# Mutating a nanobody against a MoaB/Mog domain protein

The target is a MoaB/Mog domain-containing protein from Chloroflexota: MKYIVITVSDTSSFDAKKDLSGPEIIKFMGKENILLGKEIISDDVDKIISTFNKWLLVEDLDLILTTGGTGIGPRDVTPEATKKVIDYEIPGIPELMRVKNYLNTDYVSLSRAVAGVKSEKLIINLPGSIKAVQENLKIIYPLLKHAIELINGNTKH

The starting design is a nanobody: EVQLLESGGGLVQPGGSLRLSCAASGRTGSISAMGWFRQAPGKGREFVATINWSSGSTYYGDSVKGRFTISRDNSKNTAYLQMNSLRAEDTAVYYCAALLKSKKGGTRTTKNKYWGQGTQVTVSS

Modelled complex:
Amino acid sequence: MKYIVITVSDTSSFDAKKDLSGPEIIKFMGKENILLGKEIISDDVDKIISTFNKWLLVEDLDLILTTGGTGIGPRDVTPEATKKVIDYEIPGIPELMRVKNYLNTDYVSLSRAVAGVKSEKLIINLPGSIKAVQENLKIIYPLLKHAIELINGNTKH
Amino acid sequence: EVQLLESGGGLVQPGGSLRLSCAASGRTGSISAMGWFRQAPGKGREFVATINWSSGSTYYGDSVKGRFTISRDNSKNTAYLQMNSLRAEDTAVYYCAALLKSKKGGTRTTKNKYWGQGTQVTVSS
């Protein structure tokens, strides 16, 4: 899969060394996937939307992974920005993440993560911590290749 | 269902300026963003700039930040790229692109990304 990573964090936008979750996503995705770019941006809805619009125009991109801004805090706006750009949601993806993590912590009920599709590209919001990134990627990763095939019109099983 | 027409390309000396225009026609009421990409001979397509249609928020590629300015006129459905302090490295075909809004309860089958045919910019002494 060809993918990008967007870290949404006010702290990391001022100091890239503070972005620990973006590098963890890249480590998990490994050599079998192709990183086309990475972004570190502030928790600003217009900045997130503009960054999505940039990458949504790239033809040879399958997947956009965001990390951060999915909680209930006043600066958490990644789900709102994502909903403004996608054509439709895939509610089962964030539901699966919450269900599979519920045995570990009740705090997954506070996640507002969104997954959806725009311009034949899959967009998935991930939480901002290293541990949450690792756990959620393990859960969703087996689905990603097939989801991208379906989005591109390959419906054969 | 949306057509994009670029204009304003040409030959210019180093340090000169050009202004590109991209006029959208057809079902333009759903434009959410417009942008510019460029392709130099033997290279891949490079991001230049994008503008959010409603807010006017802009994003620039590192190679053009501070020299190029994207703007829009919502009443004319037109995006502009002001290119100042032009360099030989800016020589490319410049493509306009548009993204359309997602409809509430909308259909998955609607094409939502459109490209122009391109306009040549040549920076040469």
């Amino acid at each position: 899969m060809k993918y990008i990573v967007i870290t949404v964090s006010d702290t990391s936008s001022f100091d890239a060394k503070k972005d620990l979750s973006g590098p963890e996503i890249i480590k998990f995705m490994g050599k079998e996937n192709i990183l086309l770019g990475k972004e570190i941006i502030s928790d600003d809805v217009d900045k997130i939307i503009s960054t999505f619009n940039k990458w949504l125009l790239v033809e040879d991109l399958d997947l956009i992974l965001t990390t951060g801004g999915t909680g209930i805090g006043p600066r958490d706006v990644t789900p709102e920005a994502t909903k403004k750009v996608i054509d439709y949601e895939i509610p089962g993806i964030p539901e699966l993440m919450r269900v599979k993590n519920y045995l570990n912590t009740d705090y997954v009920s506070l996640s507002r993560a969104v997954a959806g599709v725009k311009s034949e590209k899959l967009i998935i919001n991930l939480p901002g911590s290293i541990k949450a990134v690792q756990e959620n990627l393990k859960i969703i990763y087996p689905l990603l290749k097939h989801a991208i095939e379906l989005i591109n019109g390959n419906t054969k099983h | 269902e949306v057509q994009l027409l670029e204009s304003g390309g040409g030959l210019v000396q180093p340090g000169g300026s050009l202004r590109l225009s991209c006029a959208a026609s057809g079902r333009t009421g759903s434009i959410s963003a417009m942008g510019w990409f460029r392709q130099a001979p033997g290279k891949g397509r490079e991001f230049v700039a994008t503008i959010n249609w409603s807010s006017g928020s802009t994003y620039y590629g590192d190679s053009v930040k501070g020299r190029f300015t994207i703007s829009r006129d919502n009443s004319k459905n037109t995006a502009y790229l002001q290119m100042n302090s032009l360099r030989a490295e800016d020589t490319a075909v410049y493509y306009c692109a548009a993204l359309l809004k997602s409809k509430k309860g909308g259909t998955r089958t609607t094409k939502n990304k459109y490209w122009g045919q391109g306009t040549q910019v040549t920076v040469s002494s």

All structures and binding outcomes here are computer predictions, not measurements. Residues are numbered sequentially along each chain, not by an antibody scheme.

The nanobody sits against a target helix carrying S50, N53, K54, L56 and L57. Its CDR2 residue Y59 lies on S50, T51 and K54, while its F37, A97, L99 and K113 gather around L57. Further along, CDR3 hydrogen bonds to the target's V85 to Y88, K118 and S119. Each step mutates the incumbent, the best design so far. Mutated positions always belong to the binder.

1. S32A and N52D. In CDR1, S32 has no stable contact, while N52 in CDR2 grazes the target's I49, S50 and N53. The predicted effect is affinity-enhancing, and both mutations carry forward. D52 packs against S50 and hydrogen bonds to N53, which A32 only brushes. A carboxylate is a good acceptor for an asparagine's amide, so D52 is the likelier contributor, though neither change is tried alone.

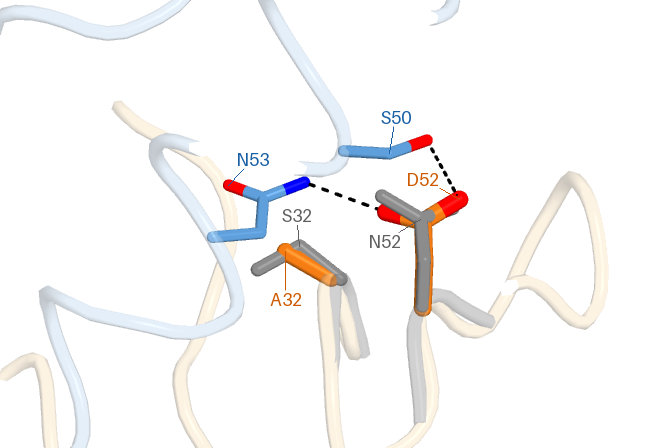
N52D and S32A by target S50 and N53, with the old binder laid onto the new pose, old side chains gray, new ones orange and target residues blue. Dashes in these pictures mark polar contacts in a single prediction; the discussion ignores those that don't recur across predictions.

2. R108P and N112S, both in CDR3. R108 rests on the target's Y88, and N112 hydrogen bonds to D87 and leans on K118. The variant is predicted to bind better and becomes the incumbent. P108 stays on Y88, S112 only skims D87, K118 and S119, and the binder's T110 settles onto D87. Proline suits an aromatic face and may stiffen the loop, but the credit belongs to the pair.

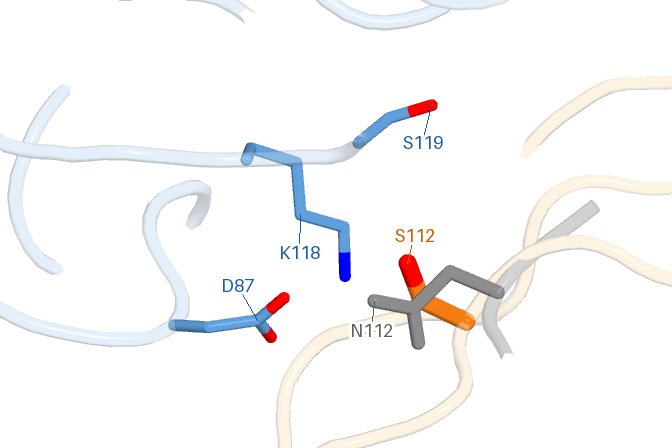
N112S near target D87, K118 and S119.

3. D52L and T58D. D52 holds the target's S50 and N53, while T58, also in CDR2, just reaches K54. With these mutations, the modelled binder appears to bind far less tightly, and no reliable pose emerges. Leucine cannot keep the hydrogen bond to N53, a plausible cause, although D58 may share the blame.

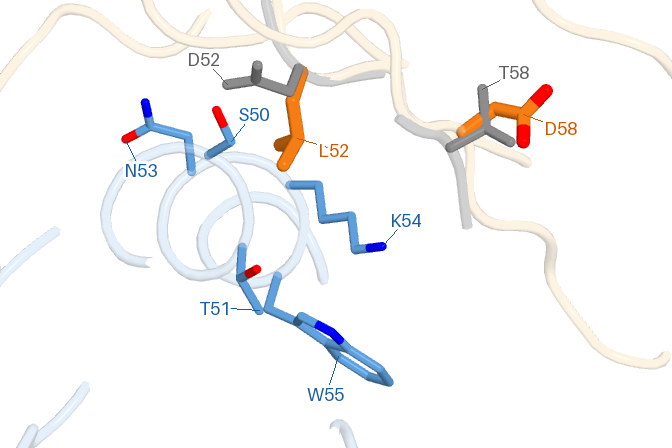
D52L and T58D laid onto the earlier pose, by target S50, N53 and K54.

4. L99R and S102L, both in CDR3. L99 nestles against the target's L56, L57 and K118. S102 hydrogen bonds to D87, K118 and the backbone of V85 and I86. The pair is predicted to be highly detrimental, leaving the placement uncertain. Arginine would push a charge among leucines and beside a lysine, and leucine would put a greasy group into a polar spot.

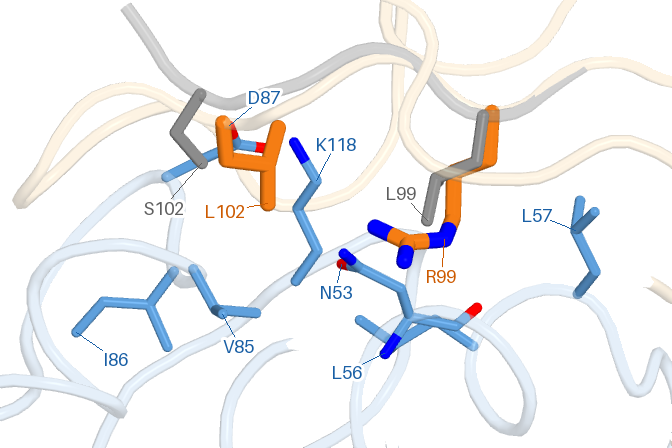
L99R and S102L laid onto the earlier pose, by target L56, L57, D87 and K118.

5. S102R and T110K. S102 has those same hydrogen bonds, and T110 lies on the target's D87. The variant should, by prediction, bind much less tightly than the incumbent. R102 only glances off K83, I86, D87 and K118, and K110 finds no lasting partner. Neither forms a salt bridge with D87, perhaps because the surrounding target lysines discourage long, positive side chains.

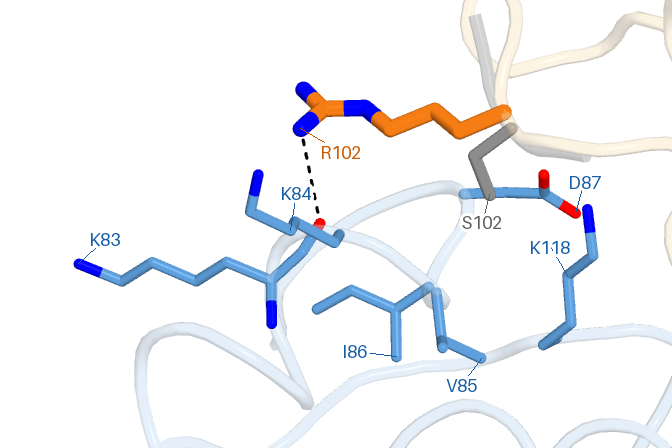
S102R near target K83, I86, D87 and K118.

6. T58D and K101Y. T58 lightly touches the target's K54, as K101 in CDR3 does K118. The pair sharply weakens predicted binding and yields no dependable pose. Such faint contacts don't explain the drop. T58D also appears in step 3, which makes it a suspect without isolating it.

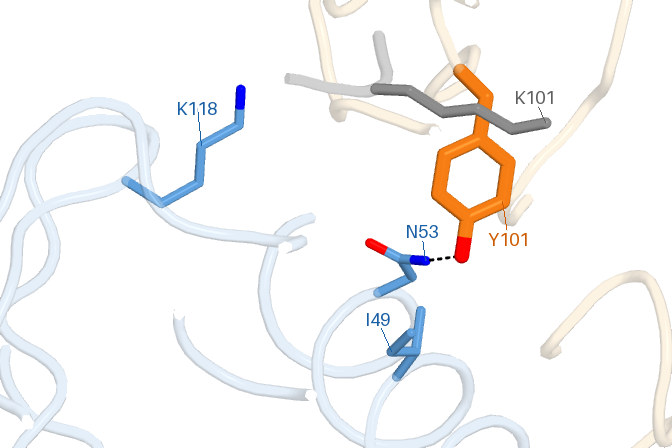
K101Y with target I49, N53 and K118.

7. S57Y. This CDR2 serine hydrogen bonds to the target's K54. The prediction marks the mutation as affinity-enhancing, and it joins the incumbent. Y57 spreads over D46, K47 and S50, while the binder's Y59 gains a hydrogen bond to S50 and its F47 meets K54. Tyrosine probably suits this polar stretch of helix because it covers more surface while tolerating water.

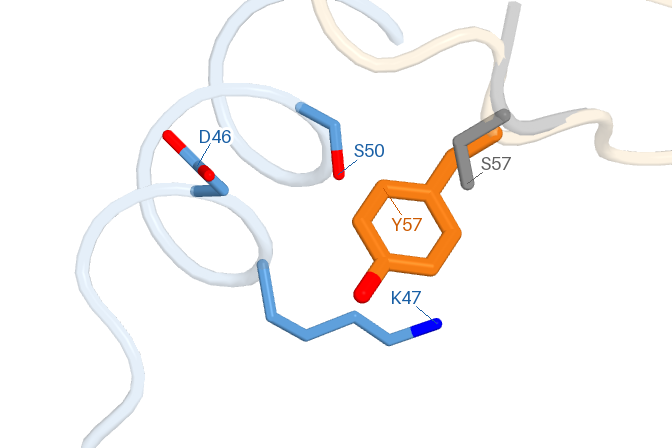
S57Y by target D46, K47 and S50, with the old binder laid onto the new pose.

8. T50Y. At the base of CDR2, T50 packs against the target's L57. The variant is expected to bind far worse. Y50 reaches N53, K54 and L57 and hydrogen bonds to the backbone of S50, but the binder's F47 loses K54 and its Y59 stops packing on S50. The ring seems to crowd an already filled space, gaining contacts at its neighbors' expense.

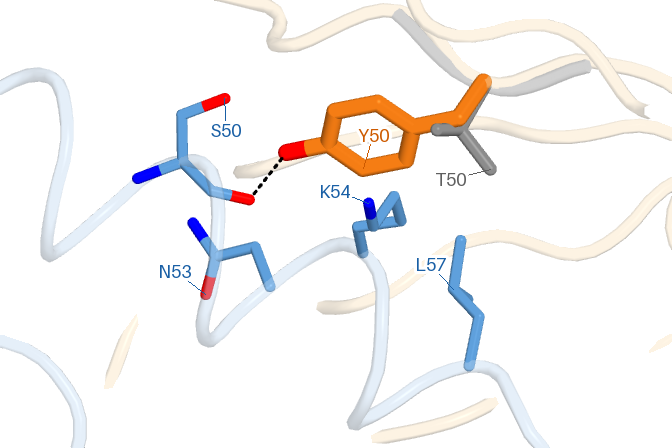
T50Y against target S50, N53, K54 and L57.

9. A98M and K103H, both in CDR3. A98 brushes the target's L57, and K103 brushes D87. The modelled binder appears to hold on just as tightly, so the incumbent stays. M98 still hardly reaches L57 and H103 has no regular partner, suggesting that both positions are peripheral.

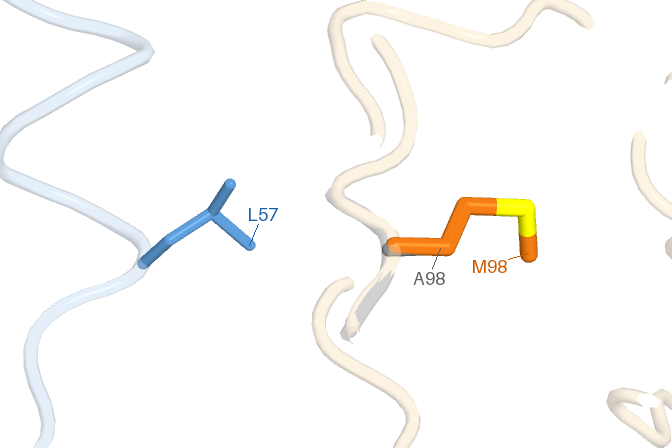
A98M near target L57.

10. A32R and L99F. A32 grazes the target's N53, and L99 sits among N53, L56, L57 and K118. The prediction is that this pair is severely detrimental, with no convincing pose. Phenylalanine is hydrophobic but may be too broad for the leucine's space. The much larger R32 could also interfere.

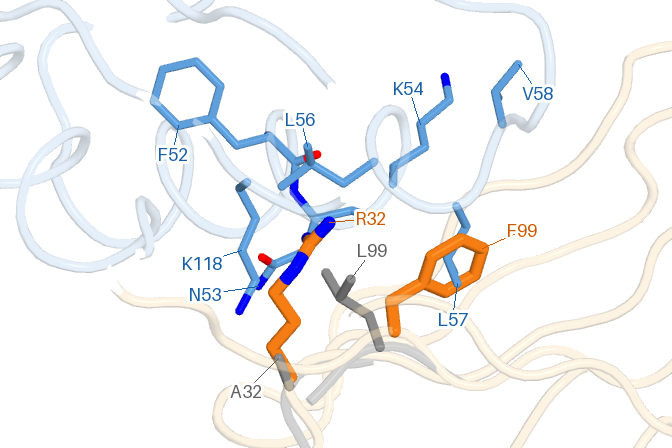
L99F and A32R laid onto the earlier pose, by target N53, L56, L57 and K118.

11. S102A and G106L. In this incumbent, S102 hydrogen bonds to the backbone of the target's K84, and G106 in CDR3 skims D87 and Y88. The variant is predicted to bind about as well and is not kept. A102 stays loosely near K84 to D87 and K118, while L106 engages nothing steadily. Small size may matter more at 102 than the hydroxyl does.

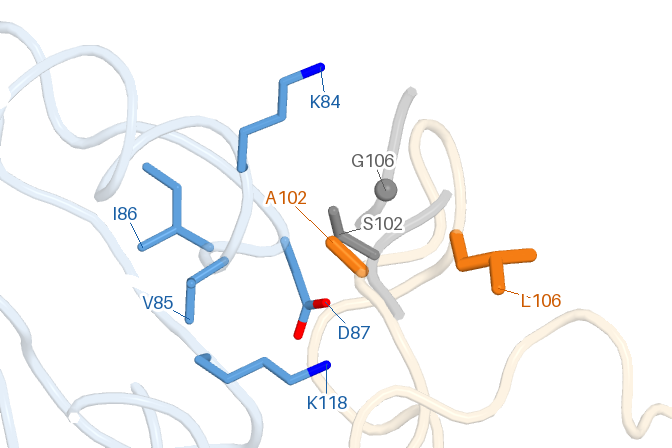
S102A near target K84 to D87 and K118.

12. Y59T and T110S. Y59 covers the target's S50 and K54 and hydrogen bonds to S50, while T110 rests on D87. The pair weakens computed binding. T59 keeps only K54, S110 lets go of D87, and the binder's Y57 slips off D46. Threonine is probably too short to cover the helix as the ring does.

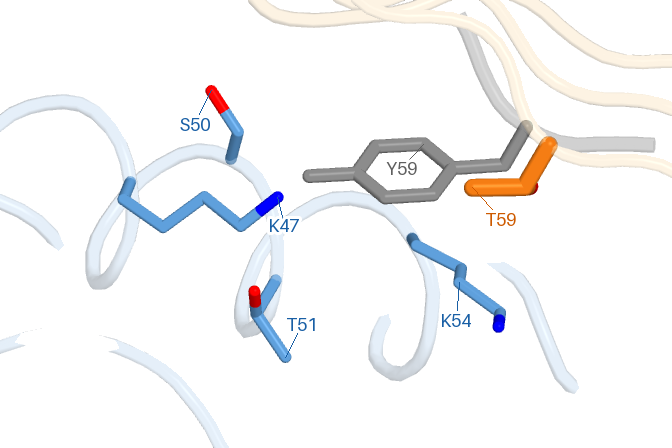
Y59T by target K47, S50, T51 and K54.

13. G29F and T110S. G29 in CDR1 has no stable contact, and T110 lies on the target's D87. The predicted effect is affinity-neutral, leaving the incumbent in place. Neither new residue holds on to the target. Since T110S is tolerated here, Y59T is the likelier cause of the previous loss.

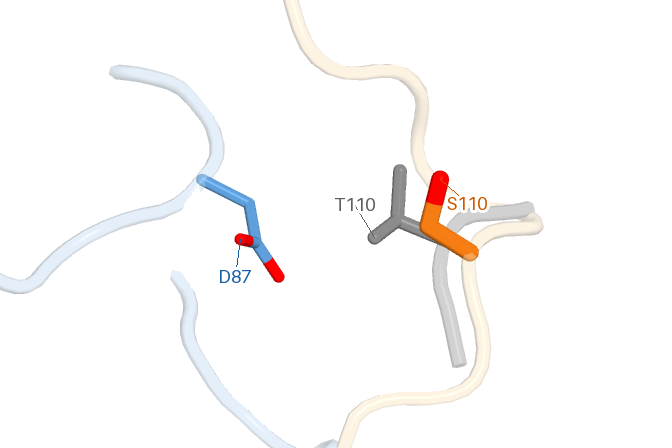
T110S near target D87.

14. P108H and S112F. P108 rests on the target's Y88, and S112 lies lightly against D87, K118 and S119. The variant is computed to bind much worse and has no trustworthy pose. Histidine gives up proline's backbone restraint, and phenylalanine may not fit the polar space at 112. Either could unsettle CDR3.

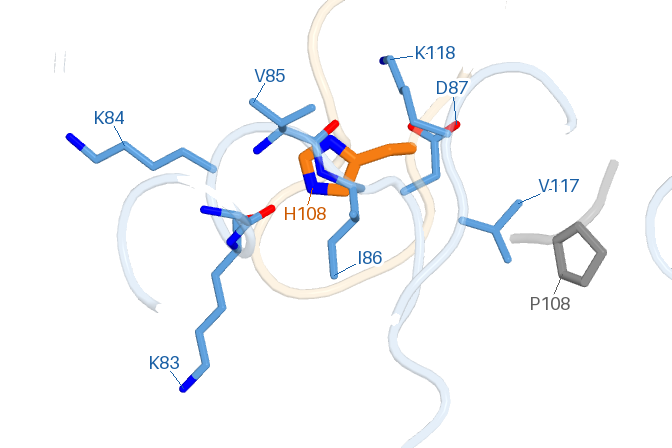
P108H laid onto the earlier pose, with target K84, I86, D87 and K118.

15. S55G and L99Y. S55 in CDR2 grazes the target's D46 and S50, and L99 contacts N53, L56, L57 and K118. With this pair, the model suggests far looser binding and cannot place the binder with confidence. Glycine may loosen CDR2, but a second aromatic at 99 adds to the suspicion that space there is limited.

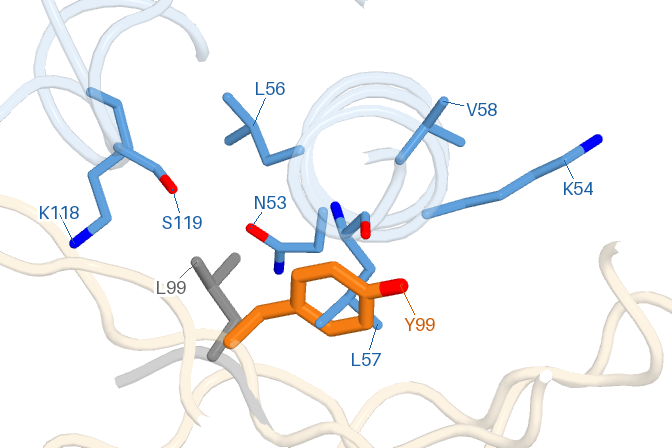
L99Y laid onto the earlier pose, by target N53, L56, L57 and K118.

16. L99I. The leucine again starts against the target's N53, L56, L57 and K118. The mutation is predicted to be neutral and is not adopted. I99 keeps all those partners, consistent with a site that accepts a hydrophobic side chain of leucine's size.

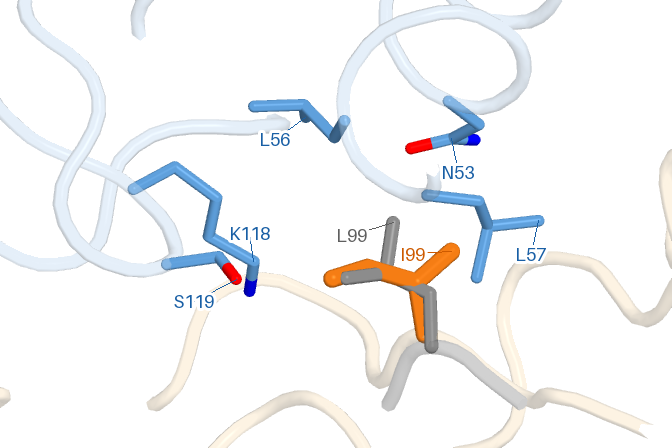
I99 replacing L99 among target N53, L56, L57 and K118.

17. K113Y. This CDR3 lysine packs against the target's L57, close to the like charge of K121. The variant is expected to bind as well as the incumbent, which remains. Y113 rests on S119 instead, and the binder's W115 loses E59. Relief from repulsion may be offset by lost packing.

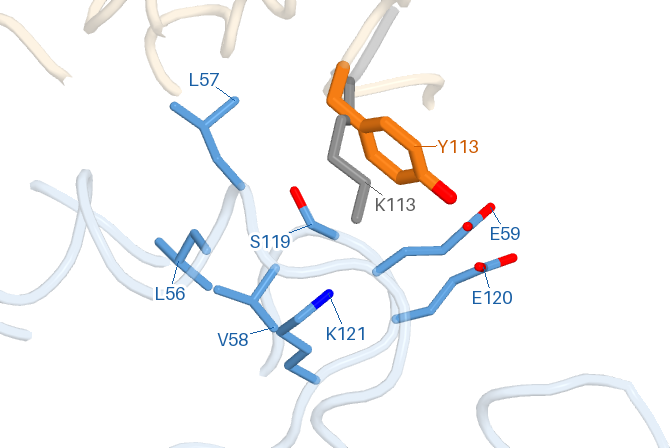
K113Y near target L57, E59, S119 and K121.

18. Y59R and S102D. Y59 lies over the target's S50 and K54, and S102 hydrogen bonds to the backbone of K84. The pair weakens predicted binding. R59 still packs along the helix, forms a salt bridge with E39 and hydrogen bonds to T51, but it brings positive charge near K54. D102 likewise sits against the negative D87. These repulsions may outweigh the new bonds.

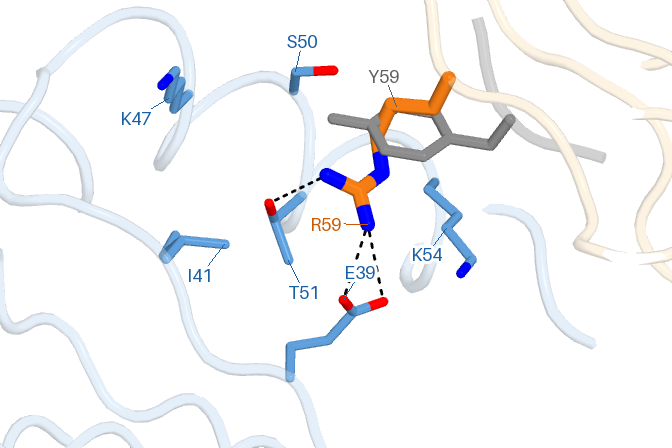
Y59R by target E39, S50, T51 and K54.

The best design is the incumbent from step 7, carrying S32A, N52D, S57Y, R108P and N112S. It has a confidently modelled interface and is predicted to bind far better than the start.

Its sequence is: EVQLLESGGGLVQPGGSLRLSCAASGRTGSIAAMGWFRQAPGKGREFVATIDWSSGYTYYGDSVKGRFTISRDNSKNTAYLQMNSLRAEDTAVYYCAALLKSKKGGTPTTKSKYWGQGTQVTVSS

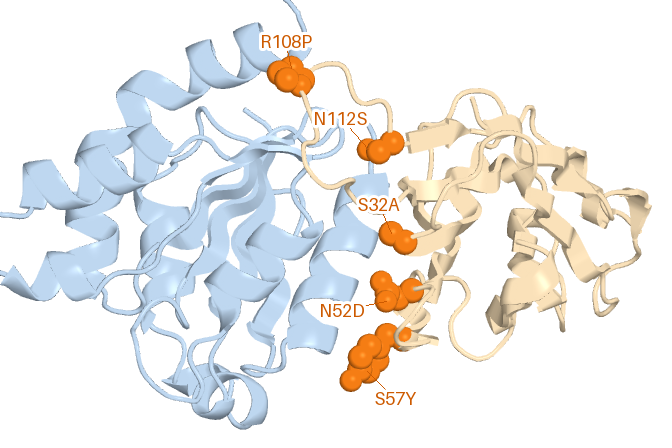
The final complex, with the target pale blue, the binder pale orange and the side chains that differ from the start as orange spheres.

Against this target, the predictions favor close coverage of the helix from D46 to L57. That means binder tyrosines at 57 and 59 over the target's D46, K47, S50 and K54, and an aspartate at 52 to hydrogen bond with N53. Around the target's L57, they favor a compact T50 and leucine or isoleucine at 99, supported by the framework's F37. In the rest of CDR3, they favor a small, uncharged residue at 102, and proline at 108 on the target's Y88 together with serine at 112.

The clearest thing to avoid is tyrosine at 50. Aromatics or arginine at 99, bulk or charge at 102, bulk at 112, aspartate at 58 and replacing Y59 also look unfavorable, though that evidence comes from paired mutations. Extra contacts appear to help where there is room for them and where they leave the neighbors' packing intact.